The target was the tRNA threonylcarbamoyladenosine biosynthesis protein TsaB from Pseudomonadota.

Target sequence: MKGILAIETATEACSVALWREPELQQQHEITPRQHSQRLFGMLRELLADGRLQAHGVEAIAYGSGPGSFTGLRIAASAVQGLAYASGLPAIPVSTLACQAQTAIRTELVREGDIILSTIDARINEIYCACYRVENGLPVALGPAQACAPSQLSLPESITGVTAVGSGCEFLDESTQFVREAIDEAHSQLVPEARDLIPLALSAAKRGELQSARQVQPVYVRDEINWKKIAEQGKQE

Starting minibinder sequence: SSLLEIVFAYVYSQLDLGGSEEDIIKEVKKEGYTKEQAEKIIKVFKEADKLKDPKEQFEKIKKFKEEMLKNQ

Backbone model:
Amino acid sequence: MKGILAIETATEACSVALWREPELQQQHEITPRQHSQRLFGMLRELLADGRLQAHGVEAIAYGSGPGSFTGLRIAASAVQGLAYASGLPAIPVSTLACQAQTAIRTELVREGDIILSTIDARINEIYCACYRVENGLPVALGPAQACAPSQLSLPESITGVTAVGSGCEFLDESTQFVREAIDEAHSQLVPEARDLIPLALSAAKRGELQSARQVQPVYVRDEINWKKIAEQGKQE
Amino acid sequence: SSLLEIVFAYVYSQLDLGGSEEDIIKEVKKEGYTKEQAEKIIKVFKEADKLKDPKEQFEKIKKFKEEMLKNQ
């Protein structure tokens, strides 16, 4: 696979990347409440003649969440529309994993380091997941969680953790054990669409492709496992 | 050049998000389409949405897309 269009709108950024090995182009903006308008403007700027396959695109990667409800609807709707119009497959990528990849690319962490990727889940909760950097990629150390900061747990006795993302604003409310494990926090880091691409390539090698009909907004599918921990047992 | 795939994705996305057809038509017209063409694109997606079989939905949209490309 040598061409990917990537879309990430689950956080405050509207982000689109066009990768055609070895070339990469990205449009990335912090655009609260304007994601839909900016997304299609970015698509037009990157794909001037409008045909995805003419640009060498073979798949459409997207941040599948967790994140902003409205942002996830916008990404899912756009990706589904593009998949319907082009006939190309889609590739879902965790937004928390994408954010961890952004931390790796921007050199906030090194090989073997531990990343706590976080997103503000609103209503005194955070979305989070732990990753280890292995061969330049974020490898999950456990499932993603949605919890109050005081209920956040690390998968084992870990120190030297670099925390990233908007959930960092709430880490002072976590247990002393969690706070002592964290060496650095980067609350302003947001996932960038370009960082979906390495993860999407790995997912494609595993056959994790979706047709247009399989692209779903988070709010309509029970297969999404980033629901609040307290609510998963009640509604699944 | 043709921006047709992006315009189709825009129309689909705005309808799914509950956007007004009037605003959708305005934006599609900015891309060089007539009001009539914009209305037909909206109609195709609304008709496809009523179909229960995703394969039928895709074929309907694909056929209309091919028809529009011939007329450019």

All complexes described here were computed models, and the binding outcomes were predicted from them rather than measured.

The binder mutation Ala9Glu was predicted to be severely damaging. In the starting design, which remained the baseline, Ala9 of helix 1 lay against target Phe40, Gly81 and Leu82. The mutant could not be placed reliably on the target, probably because this tight, nonpolar site accommodated neither the bulk nor the charge of glutamate.

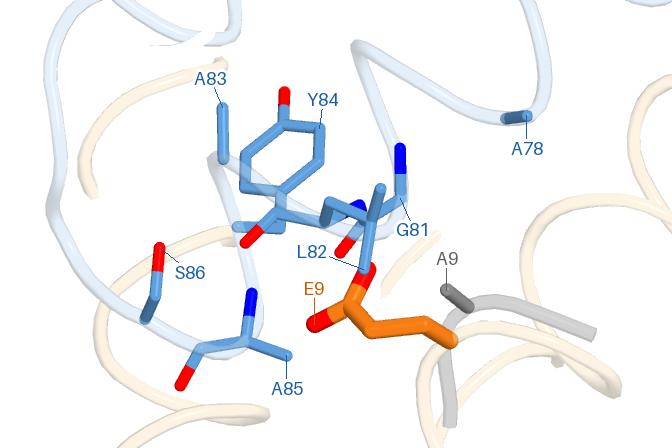
Ala9Glu laid onto the baseline pose near target Gly81 and Leu82, with the old side chain gray, the new one orange and target residues blue. Dashes in these pictures mark polar contacts in a single prediction; a bond that most other predictions lack is treated as absent in the text.

Pro54Glu was predicted to be advantageous and became the baseline. Pro54, in binder helix 4, had only rested against target Arg213. Glutamate kept that contact and added hydrogen bonds to target Ser211 and the backbone of Ala212 and Arg213, while the backbone of binder Lys52 also bonded to Arg213. A carboxylate probably suited this site because backbone amides at the start of a target helix lack their usual partners.

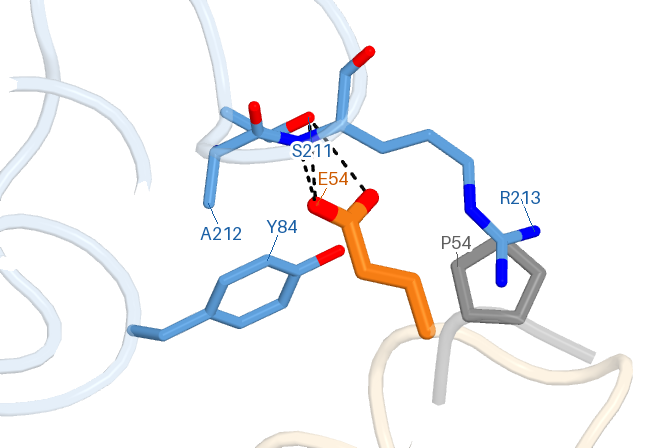
Pro54Glu beside target Ser211, Ala212 and Arg213.

Tyr12Ser/Ser13Arg was a far poorer predicted binder than the baseline. In helix 1, Tyr12 had hydrogen-bonded to target Gln80 and covered Gly81 and Tyr84, and Ser13 had fitted against target Phe40 and Ser77. No dependable complex was obtained. Loss of the ring, crowding by arginine or both could have been responsible.

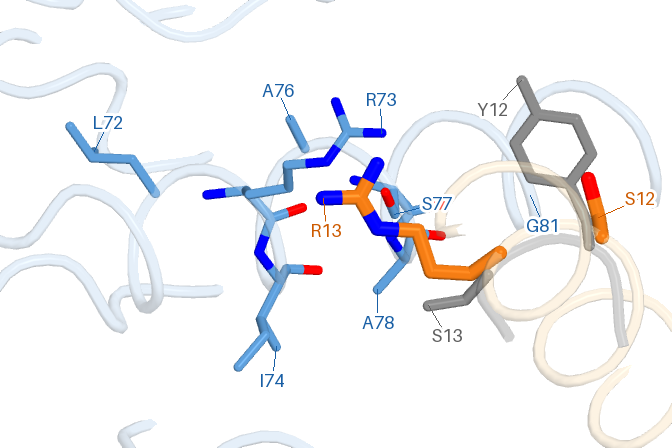
Tyr12Ser/Ser13Arg superimposed on the baseline pose near target Arg73, Ser77 and Gly81.

Leu3Lys/Asp49Ala was predicted to bind far better and was carried forward. Leu3, in the binder's N-terminal loop, had touched target Arg44 and residues Ala48 to Gly50, whereas Lys3 made no persistent contact. Binder position 49, in helix 3, had no lasting target partner before or after. Binder Ser2 and Gln57 gained packing against target Gly50 and Tyr84, respectively, but these small changes did not explain so large a gain.

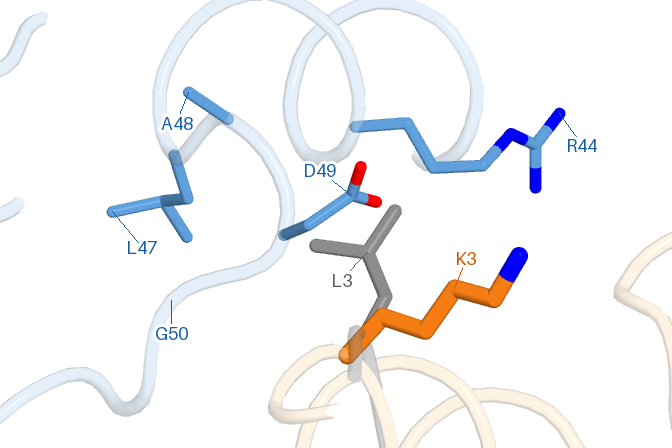
Leu3Lys near target Arg44, Ala48, Asp49 and Gly50.

Leu17Lys was predicted to be strongly damaging. Leu17 of helix 1 had packed against target Arg73 and Ser77, but lysine only grazed target Ser36 and Arg73. The mutation probably gave up useful nonpolar packing while bringing a positive charge close to an arginine.

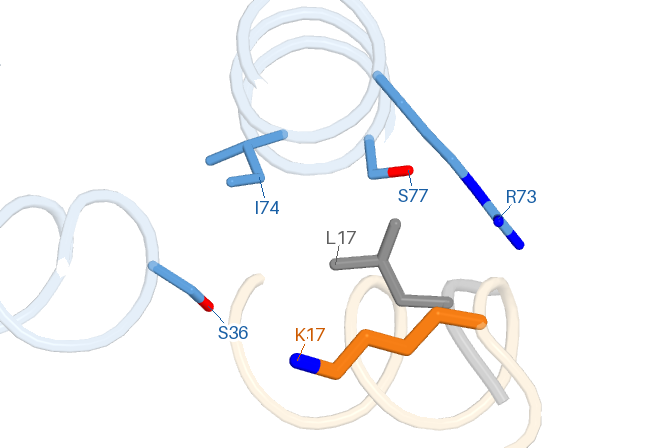
Leu17Lys with target Ser36, Arg73, Ile74 and Ser77.

Lys3Gly/Phe58Thr, a better predicted binder, became the next baseline. Gly3 lightly brushed target Ala48 and Asp49. In helix 4, Phe58 had contacted target Gly87, and threonine instead lay against target Tyr84. The packing recently gained by binder Ser2 and Gln57 disappeared. The new contact at position 58 may have helped, although neither mutation was examined alone.

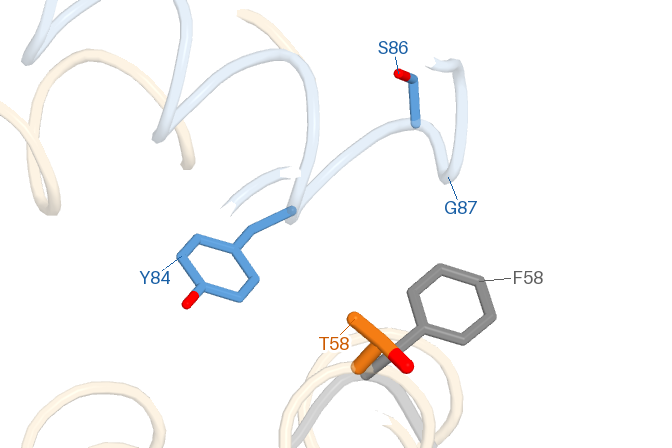
Phe58Thr beside target Tyr84, Ser86 and Gly87.

The Ala9Gln/Tyr10Gln mutant was predicted to bind much worse. Gln9 touched target Ala78, Gly81 and Leu82 but no longer Phe40, while Gln10 stayed against target Phe40 as tyrosine had. Binder Ser13 exchanged its Phe40 contact for hydrogen bonds to the target backbone, and Gln14 lost its bond to target Ser36. As with glutamate, a long polar side chain appeared ill suited to position 9, though losing the neighboring ring may also have mattered.

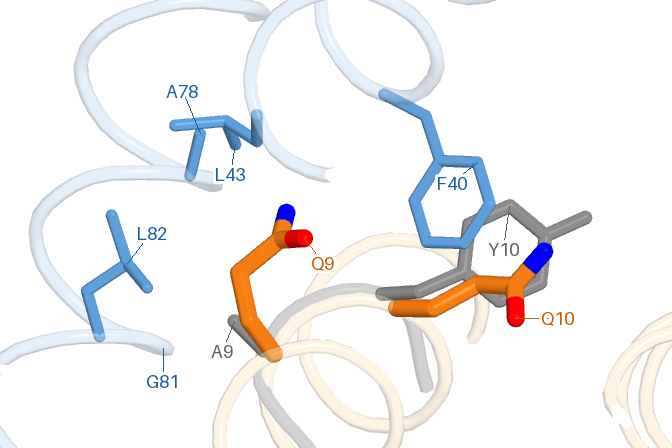
Ala9Gln/Tyr10Gln with target Phe40, Ala78, Gly81 and Leu82.

For Glu5Leu/Ala9Val, predicted binding was far worse than for the baseline. Glu5 of helix 1 had packed against target Arg51, Ala85 and Ser86 and hydrogen-bonded to the backbone of target Leu52. Leucine stayed in this region but could not form that bond. Val9 touched target Ala78 and Leu82, losing Phe40 and Gly81, and binder Phe8 and Lys65 both lost contact with target Ala85. Even valine may have been too bulky here, but its effect could not be separated from that of Leu5.

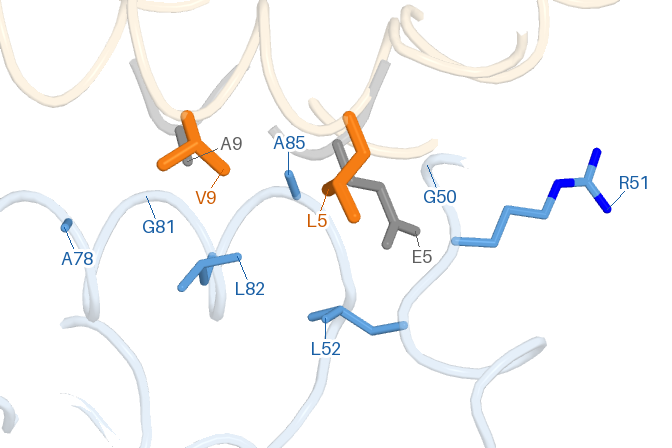
Glu5Leu/Ala9Val among target Arg51, Leu52, Ala78, Leu82 and Ala85.

Phe8Glu/Tyr12Val/Leu17Lys/Glu66Arg was predicted to be highly damaging and yielded no reliable binding mode. It removed the Phe8 ring from target Ala85 and the Tyr12 ring from target Gln80, Gly81 and Tyr84. It also reversed the charge of Glu66, which had formed a salt bridge from helix 4 to target Arg51. Leu17Lys had already been very unfavorable alone, so the cost of the other mutations remained uncertain.

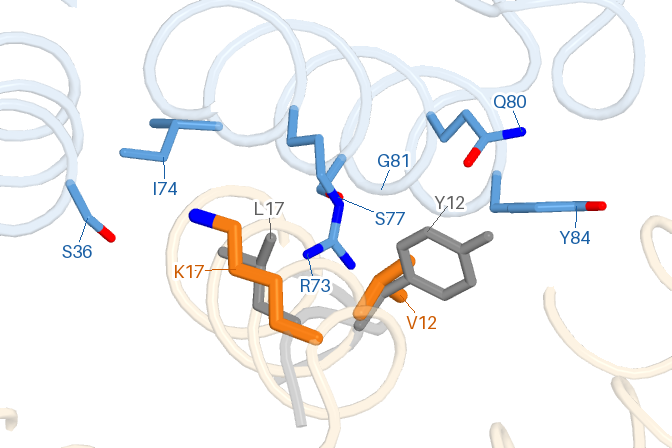
Tyr12Val and Leu17Lys overlaid on the baseline pose near target Arg73, Ser77, Gln80 and Tyr84.

Tyr12Met/Asp16Tyr/Glu31Asp/Thr58Phe gave a much poorer predicted binder. Met12 lacked the hydrogen bond to target Gln80 and the contact with Tyr84, and Tyr16 lacked the bond that aspartate had made from helix 1 to target Ser77. Asp31, in helix 2, preserved the salt bridge to target Arg44, and Phe58 touched target Tyr84 and Gly87. Binder Glu54 also lost its bonds to the target backbone, so the combined loss of hydrogen bonds was a plausible cause.

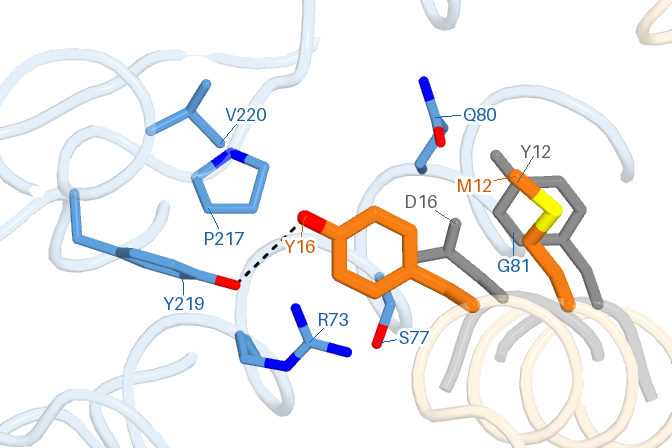
Tyr12Met and Asp16Tyr with target Arg73, Ser77, Gln80 and Gly81.

With Ile61Arg/Glu66His, both in helix 4, the design was predicted to bind far worse. Arg61 still lay against target Tyr84, as isoleucine had, but His66 made no stable contact in place of the salt bridge to target Arg51. The penalty may have reflected that missing ion pair or the introduction of charge at a nonpolar contact.

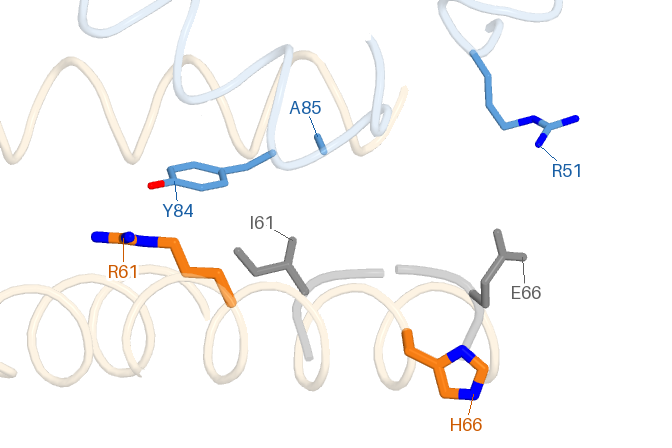
Ile61Arg/Glu66His near target Arg51, Tyr84 and Ala85.

Ser2Thr/Tyr10Arg was predicted to be tolerated, with essentially no change, and the baseline was retained. Ser2, in the N-terminal loop, had only skimmed the target, whereas Thr2 hydrogen-bonded to target Arg44. Arg10 kept the contact with target Phe40, perhaps because arginine can also lie flat against a ring. Binder Gln14 lost its bond to target Ser36, so gains and losses may have canceled.

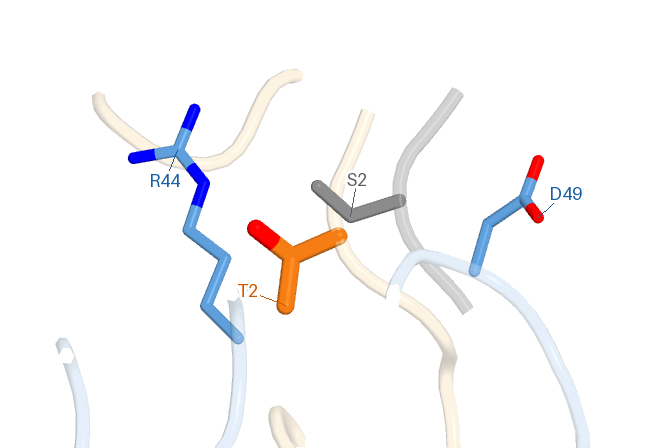
Ser2Thr beside target Arg44 and Asp49.

Tyr10Phe/Asp53Ser/Gln57Ala/Thr58Leu was predicted to bind better and was adopted as the baseline. Phe10 remained against target Phe40 and Leu58 against target Tyr84, while loop residue 53 stayed at the fringe of target Arg213. Ala57 gave up glutamine's hydrogen bonds to target Tyr84 and Arg213, but binder Phe45 now reached Tyr84, and the backbones of binder Ala48 and Leu51 bonded to Arg213. The smaller residue at position 57 may have made room for these contacts, although no single mutation could be credited.

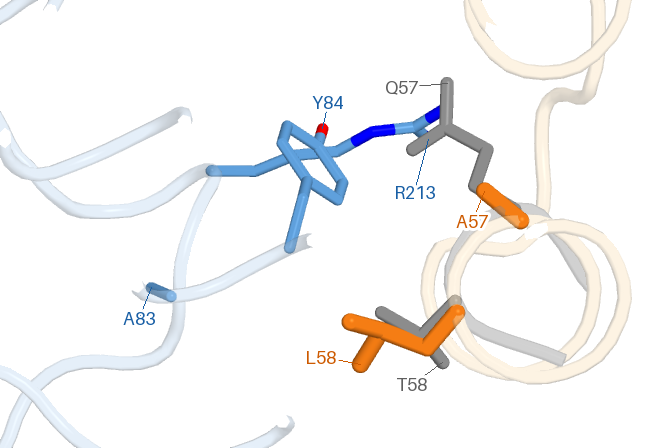
Gln57Ala and Thr58Leu with target Ala83, Tyr84 and Arg213.

Ser1Thr/Ile6Val/Phe8Tyr/Ser13Asn was a far poorer predicted binder. Position 1 remained peripheral, and Val6 in helix 1 kept isoleucine's contacts with target Leu43 and Leu47. Tyr8 scarcely reached target Ala85, and binder Phe45 lost target Tyr84. Asn13 added hydrogen bonds to target Ser36, Ile74 and Ser77, suggesting that extra polar contacts could not make up for looser packing.

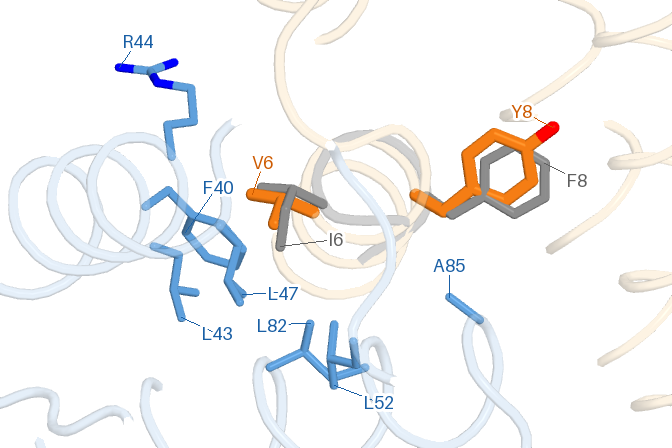
Ile6Val and Phe8Tyr near target Leu43, Leu47 and Ala85.

Tyr12Phe/Ser13Trp/Ser53Asp/Glu54Asp was predicted to be damaging. Phe12 reached target Trp226 and Ile229 but lost the hydrogen bond to Gln80. Trp13 spread across target Leu39, Phe40, Leu43, Ser77 and Ala78, while binder Ala9 lost Phe40. Asp53 stayed marginal, and the shorter Asp54 gained a salt bridge to target Arg213 and a bond to Tyr84 but no longer bonded to the target backbone. The added contacts apparently did not compensate for those lost.

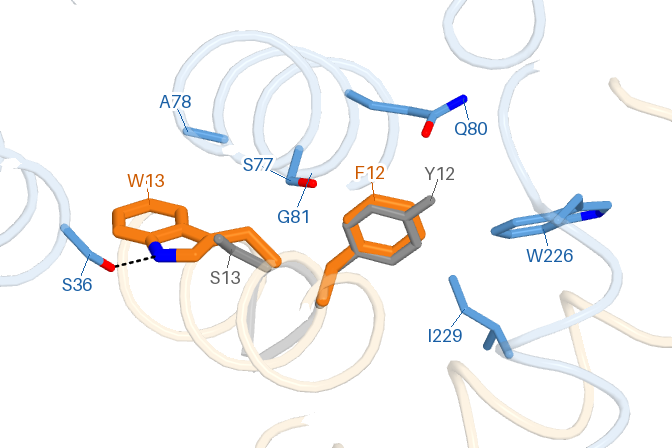
Tyr12Phe and Ser13Trp with target Ser36, Ser77, Gln80, Trp226 and Ile229.

Ile61Glu/Glu66Pro was predicted to bind much worse. Neither new residue held a target contact, so their predecessors' packing against target Tyr84 and salt bridge to target Arg51 were both lost. The binder shifted, and its Tyr12 lost the bond to target Gln80 and the contact with Tyr84. Proline may have distorted helix 4, and glutamate was probably a poor substitute for isoleucine beside an aromatic ring.

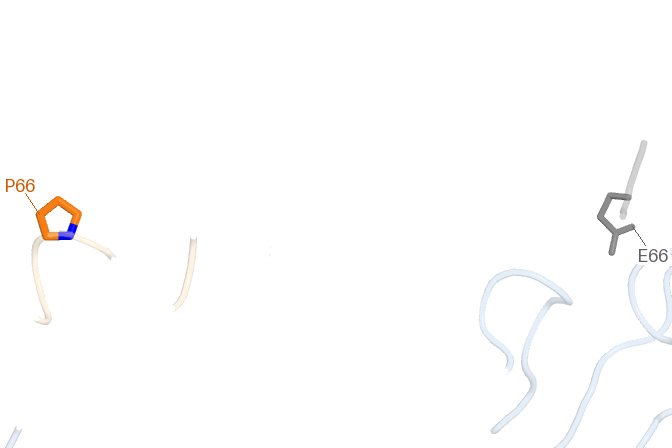
Glu66Pro with the baseline binder laid onto the mutant pose and no target residue near enough to be drawn.

Glu5Asp/Phe10Ile produced a poorer predicted binder. Asp5 kept the hydrogen bond to target Leu52 and added a backbone bond to Gly50, but no longer reached target Ser86. Ile10 still touched target Phe40, while binder Gln14 lost its bond to target Ser36. That bond had also been absent in the tolerated Ser2Thr/Tyr10Arg mutant, so shorter reach at position 5 or the branched shape at position 10 seemed likelier causes.

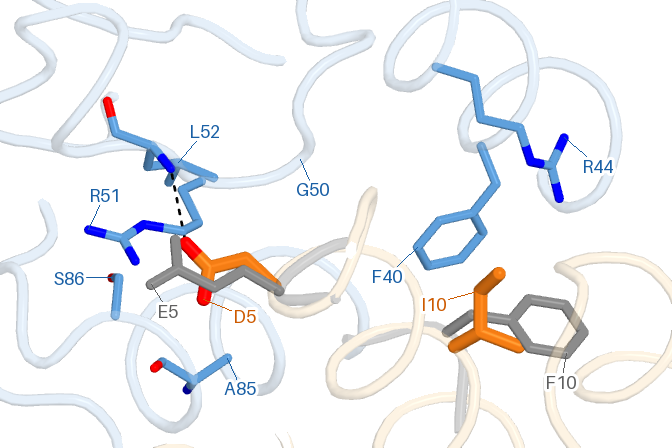
Glu5Asp/Phe10Ile with target Phe40, Gly50, Arg51, Leu52 and Ser86.

The best design overall was the baseline established by Tyr10Phe/Asp53Ser/Gln57Ala/Thr58Leu. Relative to the starting design it carried Leu3Gly/Tyr10Phe/Asp49Ala/Asp53Ser/Pro54Glu/Gln57Ala/Phe58Leu and was predicted to bind far better, with a confidently modeled interface.

Final sequence: SSGLEIVFAFVYSQLDLGGSEEDIIKEVKKEGYTKEQAEKIIKVFKEAAKLKSEKEALEKIKKFKEEMLKNQ

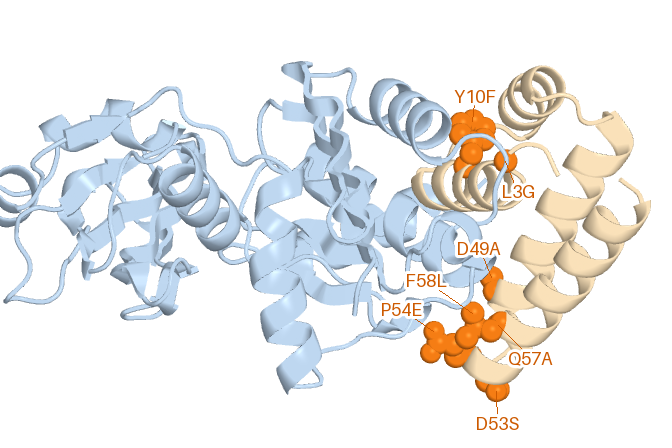
The whole final complex, with the target pale blue, the binder pale orange and side chains that differ from the start shown as orange spheres.

Taken together, the predictions favored a binder whose helix 1 fitted closely against target Phe40 and the target helix spanning Arg73 to Ser86. Single mutations supported a small Ala9 and a nonpolar Leu17. Combined mutations pointed, less directly, to Glu5 for bonding to the target backbone, Ile6 and Phe8 for packing, Tyr12 for both its ring and its hydroxyl, a compact Ser13, and Asp16 for bonding to target Ser77. Position 10 accepted tyrosine, phenylalanine or arginine.

In helix 4, the predictions favored Glu54 against target Ser211 to Arg213, and were consistent with a small residue at 57, nonpolar Leu58 and Ile61 around target Tyr84, and an acidic residue at 66 opposite target Arg51. They disfavored larger residues at 9 and lysine at 17, along with mutants that replaced Tyr12 or paired a charge at 61 with loss of Glu66. Additional contacts did not reliably improve predicted binding when they came at the expense of this fit.